Nanobody design against an Actinomadura serine/threonine protein kinase

The target was a serine/threonine protein kinase from Actinomadura, possibly a single domain of it: MTFTDPAEGVTRGLAFQRLGSSFQSPGDALASAIGQMKNDPDAYPDFEQESFDRDVSYKYGPAAELQFTFTKNGTPGRTRVRVFKSDGVFYQVLLATDQAHWDESVTYYEQFLRSLELTP

The starting nanobody, numbered sequentially along its chain, was: QVQLVESGGGLVQAGGSLRLSCAASGSIFSGGNMGWYRQAPGKQRELVAAIIANVLPLYADSVKGRFTISRDNAKNTVYLQMNSLKPGDTAVYYCNLDVWDGGGASDYWGQGTQVTVSS

Computed backbone of the complex, before any changes:
């Protein structure tokens, strides 16, 4: 589930997507994304990595988690994303909000990850 | 109702470059997941690159360092810059838009554009 606030143009919401099997590891997928965001300041103004954990415990399998900020359309934003592998397939769960809405939004991210059920 | 129009495919020599474009028309969701998939003859469709929630760029391992995905929100268009093309990149490339619209698995696909890389 993803959406953008139409009045402000800031991406707000929770995203979940099956990514397929074309990755080596969750950590490598996120490390590649960090590299691109750091090298594109026009698209990611004021980019700052807040945390990056290549080995996160999660119920399905190997996982990594990244949290970062950047300024989008003059508004400071924050993103947390977990990539995890289950039965050879990679998935992502991402929360992106403006920073003012972070505290109220992050609990949805944690609840989604806790309650997520993959069906065979 | 959303329609996706791809362009930029064609025939190119190995080592060459192409830039694909995908413009979305209709209802516009700048927060949707936009990306590119490809399908070679006899193979399943596979992810090439995507921008998740208009924020996070992800790439298949086979294209890292050679392909770059970008998005122009004002035009509701996603681009795939493909450099250092190899014959193994030969496929039909499809644009995908996955949006939250009450359907969950509702996503939109373009009709595809052929990329052929000759040796």
């Amino acid at each position: 589930m993803t959406f953008t606030d139409p009045a402000e143009g800031v991406t707000r919401g929770l995203a979940f997507q099956r990514l397929g099997s074309s990755f080596q590891s969750p950590g490598d997928a996120l490390a590649s994304a960090i590299g691109q965001m750091k090298n594109d300041p026009d698209a990611y103004p004021d980019f700052e990595q807040e945390s990056f954990d290549r080995d996160v415990s999660y119920k399905y399998g190997p996982a990594a988690e990244l949290q970062f900020t950047f300024t989008k359309n003059g508004t400071p934003g924050r993103t947390r994303v977990r990539v995890f592998k289950s039965d050879g397939v990679f998935y992502q769960v991402l929360l992106a909000t403006d920073q003012a809405h972070w505290d109220e939004s992050v609990t949805y991210y944690e609840q989604f990850l806790r309650s997520l059920e993959l069906t065979p | 109702q959303v329609q996706l129009v791809e362009s930029g495919g064609g025939l190119v020599q190995a080592g060459g470059s192409l830039r694909l474009s995908c413009a979305a028309s209709g209802s516009i969701f700048s927060g949707g997941n936009m990306g590119w998939y490809r399908q070679a003859p006899g193979k399943q469709r596979e992810l090439v690159a995507a921008i998740i929630a208009n924020v996070l760029p992800l790439y298949a391992d086979s294209v890292k360092g050679r392909f770059t995905i970008s998005r122009d929100n004002a035009k509701n268009t996603v681009y795939l810059q493909m450099n250092s093309l190899k014959p193994g990149d030969t496929a039909v490339y499809y644009c995908n838009l996955d949006v939250w619209d009450g359907g969950g698995a509702s996503d939109y696909w373009g009709q595809g554009t052929q990329v052929t890389v000759s040796s």

All structures and outcomes described here were predicted by computation, and none was measured in an assay.

The first variant, A53V in the binder's CDR2, was computed to be unfavorable relative to the starting design, which remained the incumbent. A53 had rested against the target's loop residue T11 and formed a backbone hydrogen bond to it. V53 lost that attachment and met L94 on a target strand instead. Valine branches close to the backbone and has little reach, so its new contact may have been too limited to repay the loss.

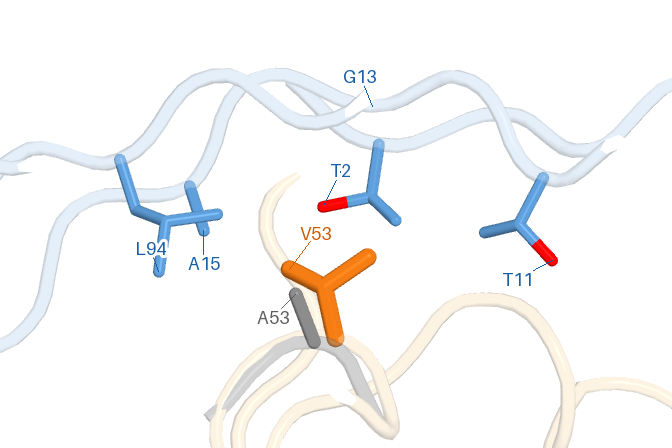
A53V is shown near target T11, G13, A15 and L94, with the old side chain in gray, the new one in orange and target residues in blue. Dashes in these pictures mark polar contacts in a single prediction; the text counts only contacts that most of the models share.

With L56Y and L58V together in CDR2, the modelled interface deteriorated sharply. L56 had occupied a hydrophobic patch between the target's helical A33 and its strand residues F68, V81 and L94, while L58 lay against target L19. The variant could not be placed reliably on the target. Tyrosine may have been too bulky for the patch, or valine too short, but the two effects could not be separated.

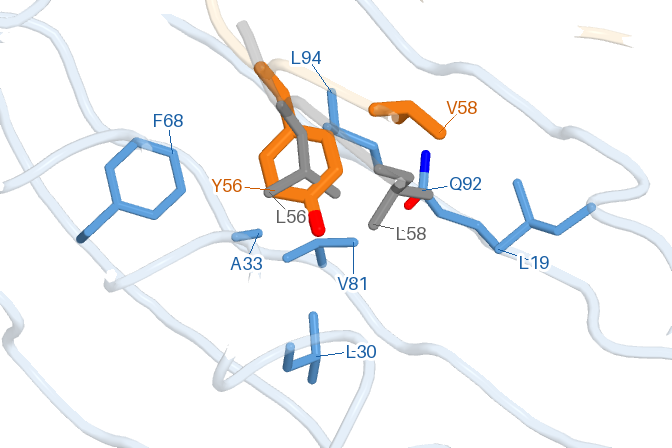
L56Y and L58V are shown with target L19, A33, F68, V81 and L94.

Another CDR2 pair, I52L and V55Y, was computed to be strongly unfavorable. In the incumbent, I52 leaned on target Q92 and L94, and V55 nestled among target F68, F70 and T79, with its backbone hydrogen-bonded to target Y44. No dependable binding mode emerged for the variant. Crowding by a tyrosine ring in a space that suited valine was a plausible cause, although the change at 52 may have contributed.

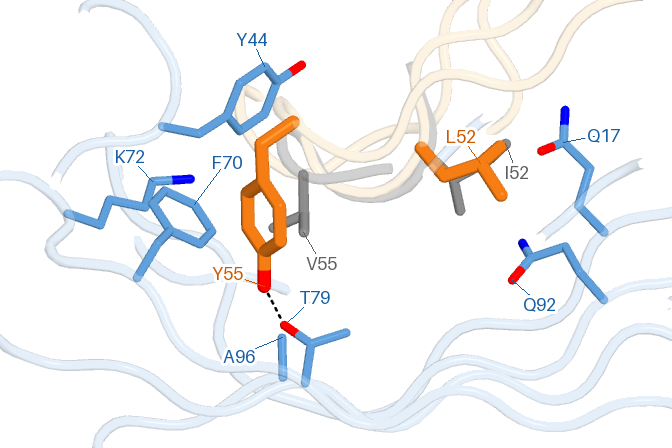
V55Y and I52L are shown among target Y44, F70, K72, T79 and Q92.

The CDR2 replacement P57N made the modelled interface deteriorate severely. The proline ring had sat against A33, Q36 and M37 on a target helix, and with asparagine the binder's position became uncertain. Proline offers a compact nonpolar surface and restricts the backbone. A more flexible, polar residue probably gave up both that fit and some control over the neighboring binder residues V55 and L56.

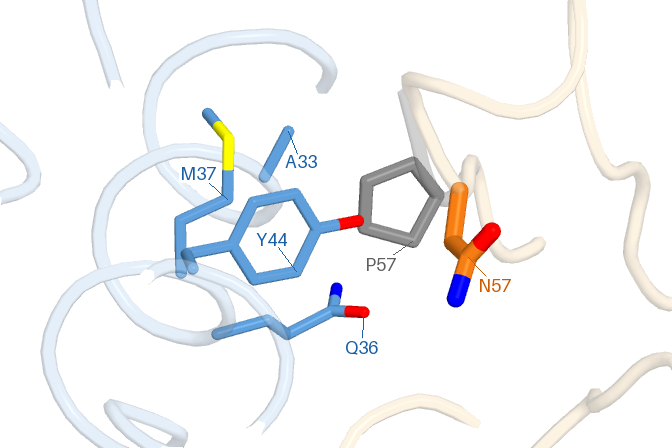
P57N is shown beside target A33, Q36, M37 and Y44.

Combining N54Q in CDR2 with W100L in CDR3 was computed to be unfavorable. N54 had made a backbone hydrogen bond to target K72, and Q54 still hydrogen-bonded to that lysine. W100 had lain against target M1, whereas the smaller L100 only grazed target T2 and T4. The bond from binder A53 to target T11 also disappeared. Either the reduced surface at 100 or a disturbance of CDR2 could have been responsible.

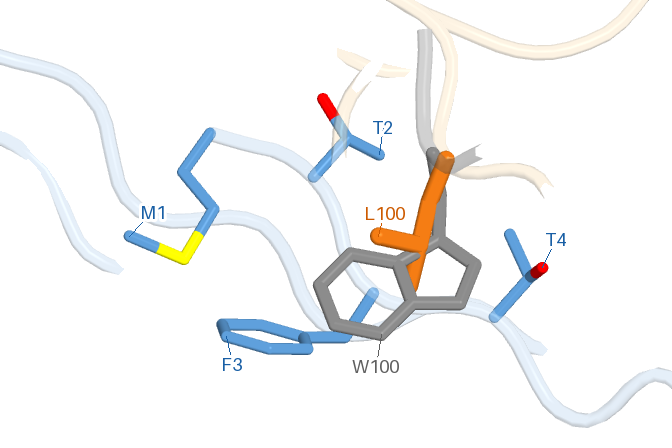
W100L is shown near target M1, T2, F3 and T4.

The modelled interface deteriorated greatly with L58S. The binder's leucine had made a nonpolar contact with target L19. Serine instead touched target G20 and hydrogen-bonded to its backbone, and the nanobody adopted a different pose. This suggested that hydrophobic bulk at 58 helped hold the original arrangement, and that a new hydrogen bond was a poor substitute.

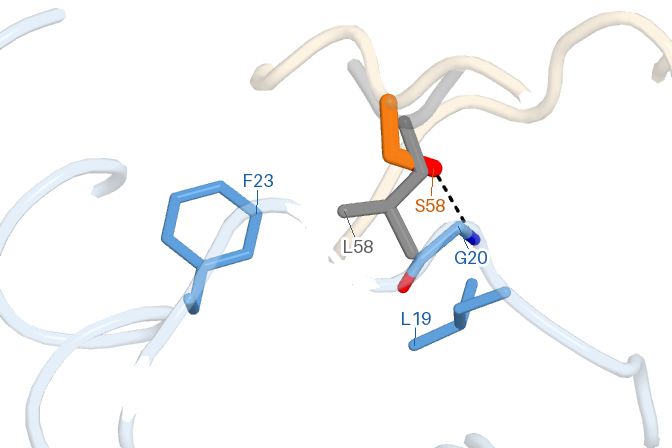
L58S is shown with target L19, G20 and F23, the old binder being laid onto the new pose.

V55A, in CDR2, was computed to be highly unfavorable. Alanine preserved the backbone hydrogen bond to target Y44 and still touched target F70, but it no longer reached target F68 or T79. Since the hydrogen bond survived, the cost most likely came from removing valine's methyl groups and leaving this largely aromatic pocket underfilled.

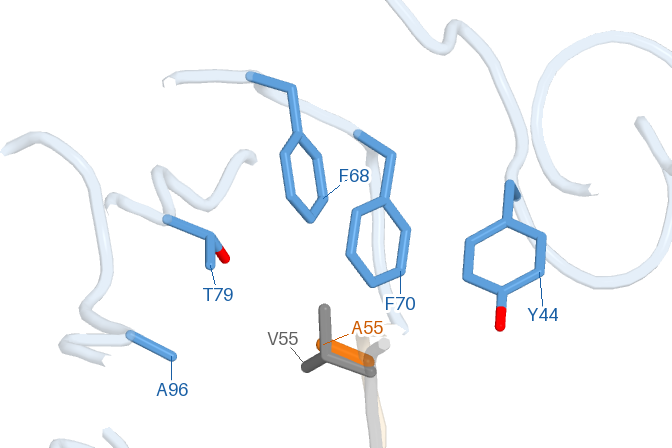
V55A is shown among target Y44, F68, F70, T79 and A96.

For L58E, the computed outcome was also very unfavorable. The contact between binder L58 and target L19 gave way to a model with no trustworthy placement of the nanobody. A carboxylate is costly to withdraw from water against a nonpolar surface. Together with the serine result, this pointed to a need for a hydrophobic side chain at 58.

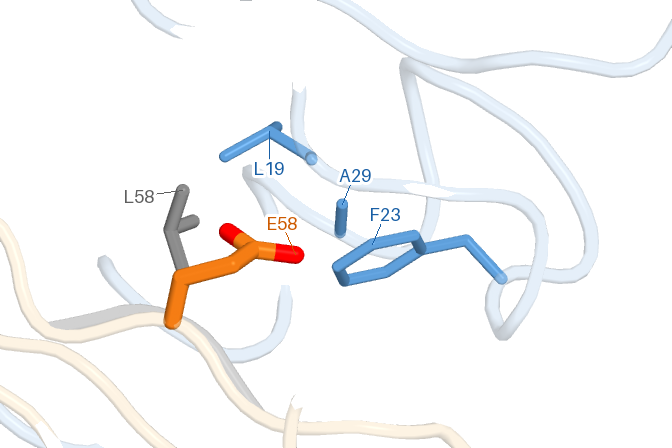
L58E is shown near target L19, F23 and A29, with the variant laid onto the earlier design's pose.

When P57I was introduced, the modelled interface deteriorated. Where proline had fitted against target A33, Q36 and M37, isoleucine only brushed A33, Q36 and Y44. Binder Y37 gained a hydrogen bond to the backbone of target R18, and binder K64 gained one to target S32. However, binder N33 and Y59 lost their bonds to target Q17 and Q36, respectively, and binder L56 came away from target A33. Nonpolar character alone thus seemed insufficient at 57, where proline's shape probably mattered too.

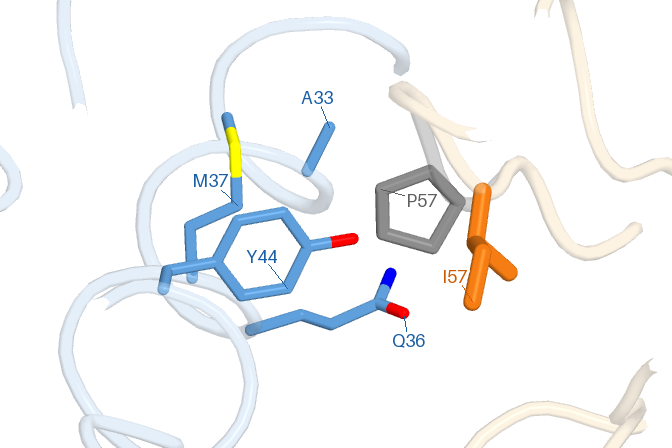
P57I is shown next to target A33, Q36, M37 and Y44.

A53L was computed to be favorable, and this variant displaced the starting design as the incumbent. Leucine gave up alanine's contact and backbone hydrogen bond with target T11, but it spread across target G13, L14 and A15 and also met target L94. Binder P57 lost its contact with target A33. Glycine and alanine leave room above a strand, and leucine, longer and branched farther out than valine, apparently covered a surface that V53 had not reached.

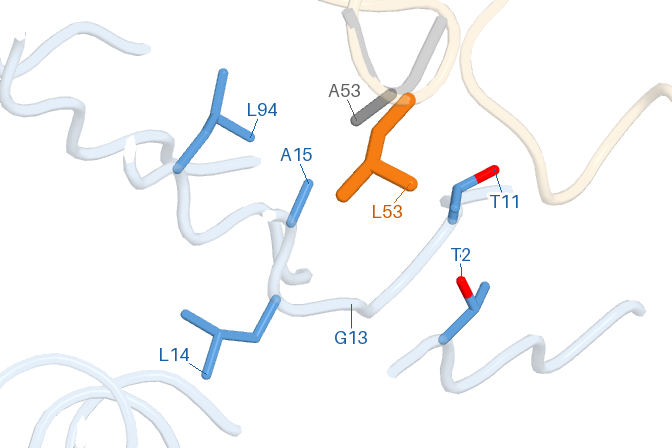
A53L is shown with target T11, G13, L14, A15 and L94.

On this new background, L56R caused the modelled interface to deteriorate drastically. L56 had been surrounded by target A33, M37, F68, V81 and L94, all nonpolar, and the arginine variant yielded no credible complex. Burying a long, charged side chain there was probably too costly. Unlike the earlier tyrosine variant, this one isolated position 56 as sensitive.

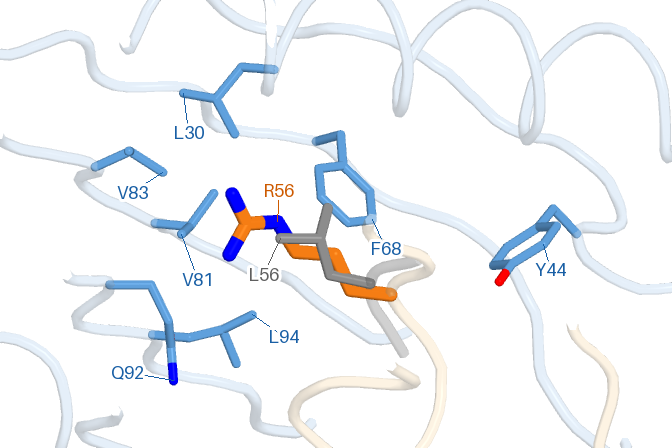
L56R is shown among target L30, F68, V81 and L94, with the variant laid onto the earlier design's pose.

The modelled interface improved with D98N in CDR3, which joined A53L in the incumbent. Aspartate had only skimmed target F16 and Q17, whereas asparagine settled against Q17, and binder W100 gained a contact with target F112. Hydrogen bonds from binder Y37 to target Q17 and from binder N54 to target K72 were lost. Removing the charge while keeping nearly the same shape may have let CDR3 lie closer to this strand.

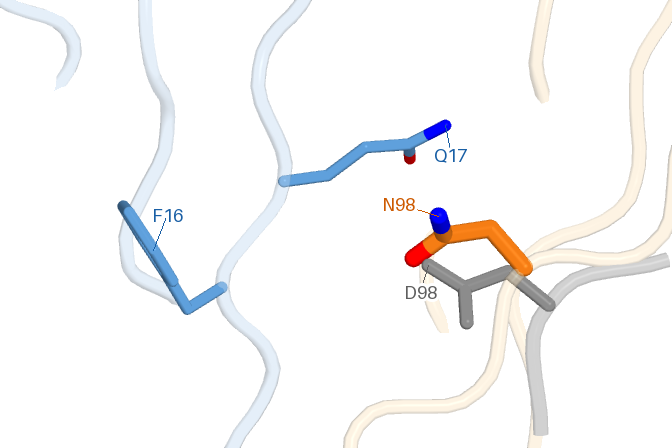
D98N is shown beside target F16 and Q17.

Next, G31N and N33S in CDR1 were together computed to be favorable, and both were carried forward in a new incumbent. G31 had made a backbone hydrogen bond to target T2, while N31 had no persistent partner on the target. N33 had touched and hydrogen-bonded to target Q17, which S33 approached only marginally. These diminished contacts did not explain the gain, and neither replacement could be credited individually.

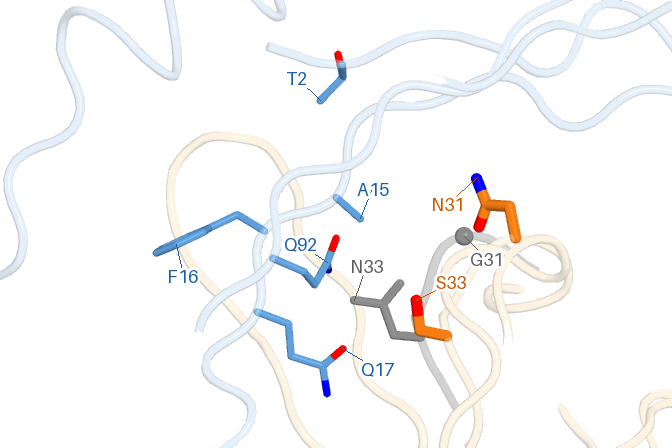
N33S and G31N are shown with target T2, A15, F16, Q17 and Q92.

N98T was computed to be unfavorable, so asparagine stayed. N98 had rested on target Q17, but threonine kept no lasting contact with the target. Being neutral was evidently not enough at this CDR3 position. Asparagine's amide probably supplied a reach and shape that the shorter, branched threonine lacked.

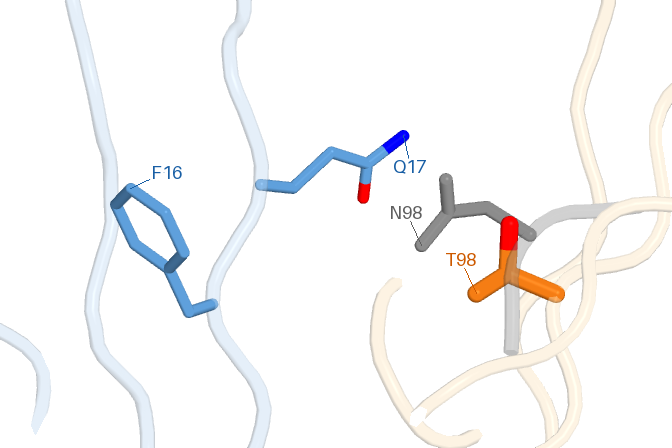
N98T is shown near target F16 and Q17.

The modelled interface was essentially unchanged by L58I, and the incumbent kept its leucine. L58 had contacted target L19 and A29. Isoleucine retained A29 and exchanged L19 for target F23, while binder V55 lost a contact with target T11. Set beside serine and glutamate, this result suggested that the site required an aliphatic side chain of about this size but tolerated different branching.

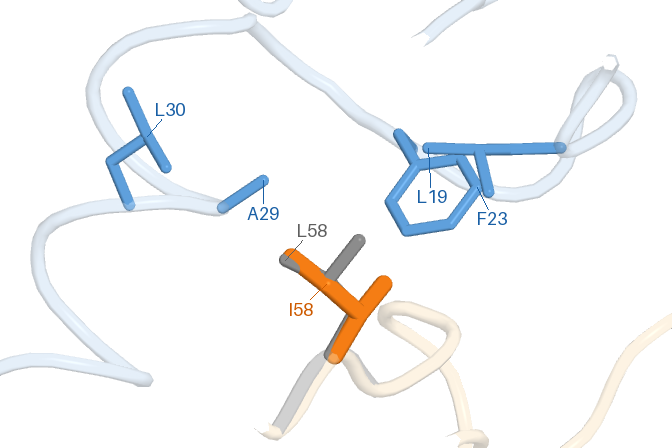
L58I is shown among target L19, F23, A29 and L30.

With I52L and L53Y in CDR2, the modelled interface deteriorated. L52 kept isoleucine's contact with target Q92 but not with target L94. Y53 still covered target G13, A15 and L94, losing L14 and adding A96. Binder L56 also lost touch with target L94. Looser packing around that leucine may have explained the result, though it could not be assigned to either replacement alone.

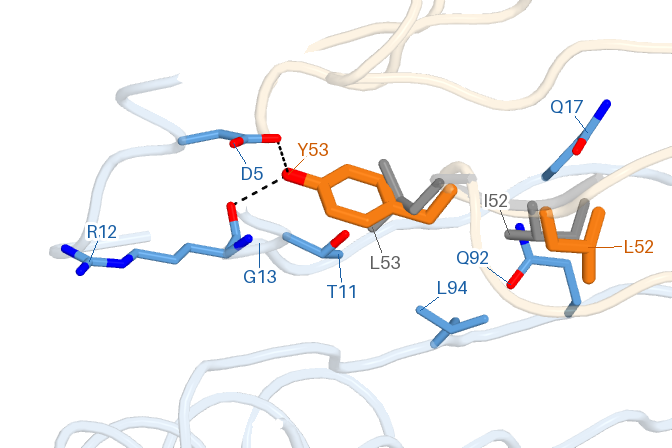
L53Y and I52L are shown with target T11, G13, Q17, Q92 and L94.

I52P paired with P57Y was computed to be very unfavorable. I52 had been seated on target Q92 and L94, and P57 against the target helix bearing Q36 and M37, but the variant's docking could not be resolved with confidence. Adding a proline at one point in CDR2 and removing it at another could have reshaped the loop, and tyrosine may have crowded the helix. Their separate effects remained unknown.

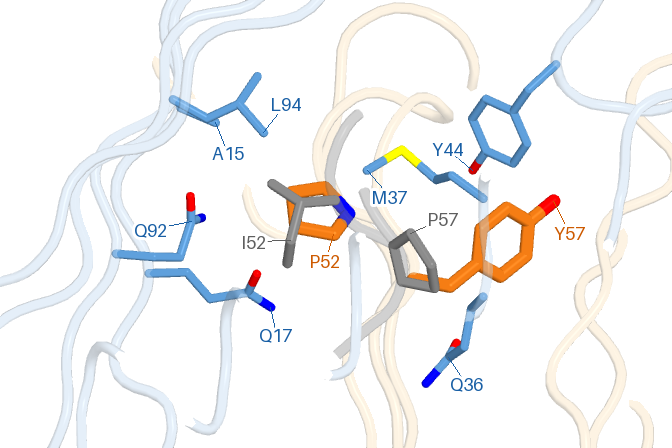
I52P and P57Y are shown with target Q36, M37, Y44, Q92 and L94.

The best design overall carried G31N, N33S, A53L and D98N. Its modelled interface was confidently predicted and greatly improved over the start, and its sequence was: QVQLVESGGGLVQAGGSLRLSCAASGSIFSNGSMGWYRQAPGKQRELVAAIILNVLPLYADSVKGRFTISRDNAKNTVYLQMNSLKPGDTAVYYCNLNVWDGGGASDYWGQGTQVTVSS

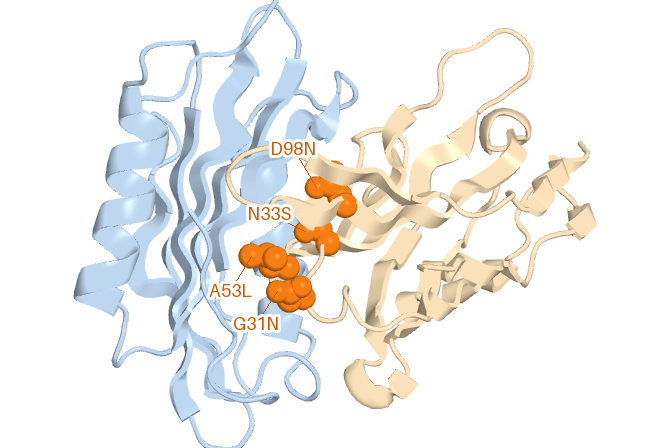
The whole final complex is shown, with the target in pale blue, the binder in pale orange and side chains that differ from the start as orange spheres.

The predictions favored a binder whose CDR2 fitted nonpolar side chains between the target's strands and helix. The preferred residues were leucine at 53 over target G13 to A15, valine at 55 against target F68 and F70, leucine at 56 among target F68, V81 and L94, and proline at 57 on the helix. Position 58 accepted leucine or isoleucine near target A29. Isoleucine at 52 contacted target Q92 and L94, although it was never varied alone.

Around this core, the models favored a neutral amide at binder 98 against target Q17, with W100 lying on target F16 and F112, and the CDR1 pair N31 and S33. Further contacts, never tested by replacement, included binder L47 on target L19 and F23, and hydrogen bonds from binder Y59 to target Q36 and from binder D61 to target S22 and Q24. The predictions argued against charge at 56 or 58, serine at 58, shrinking 55, replacing the proline at 57, and short branched residues at 53 or 98. Every variant that put tyrosine into CDR2 also fared worse, though always alongside another replacement.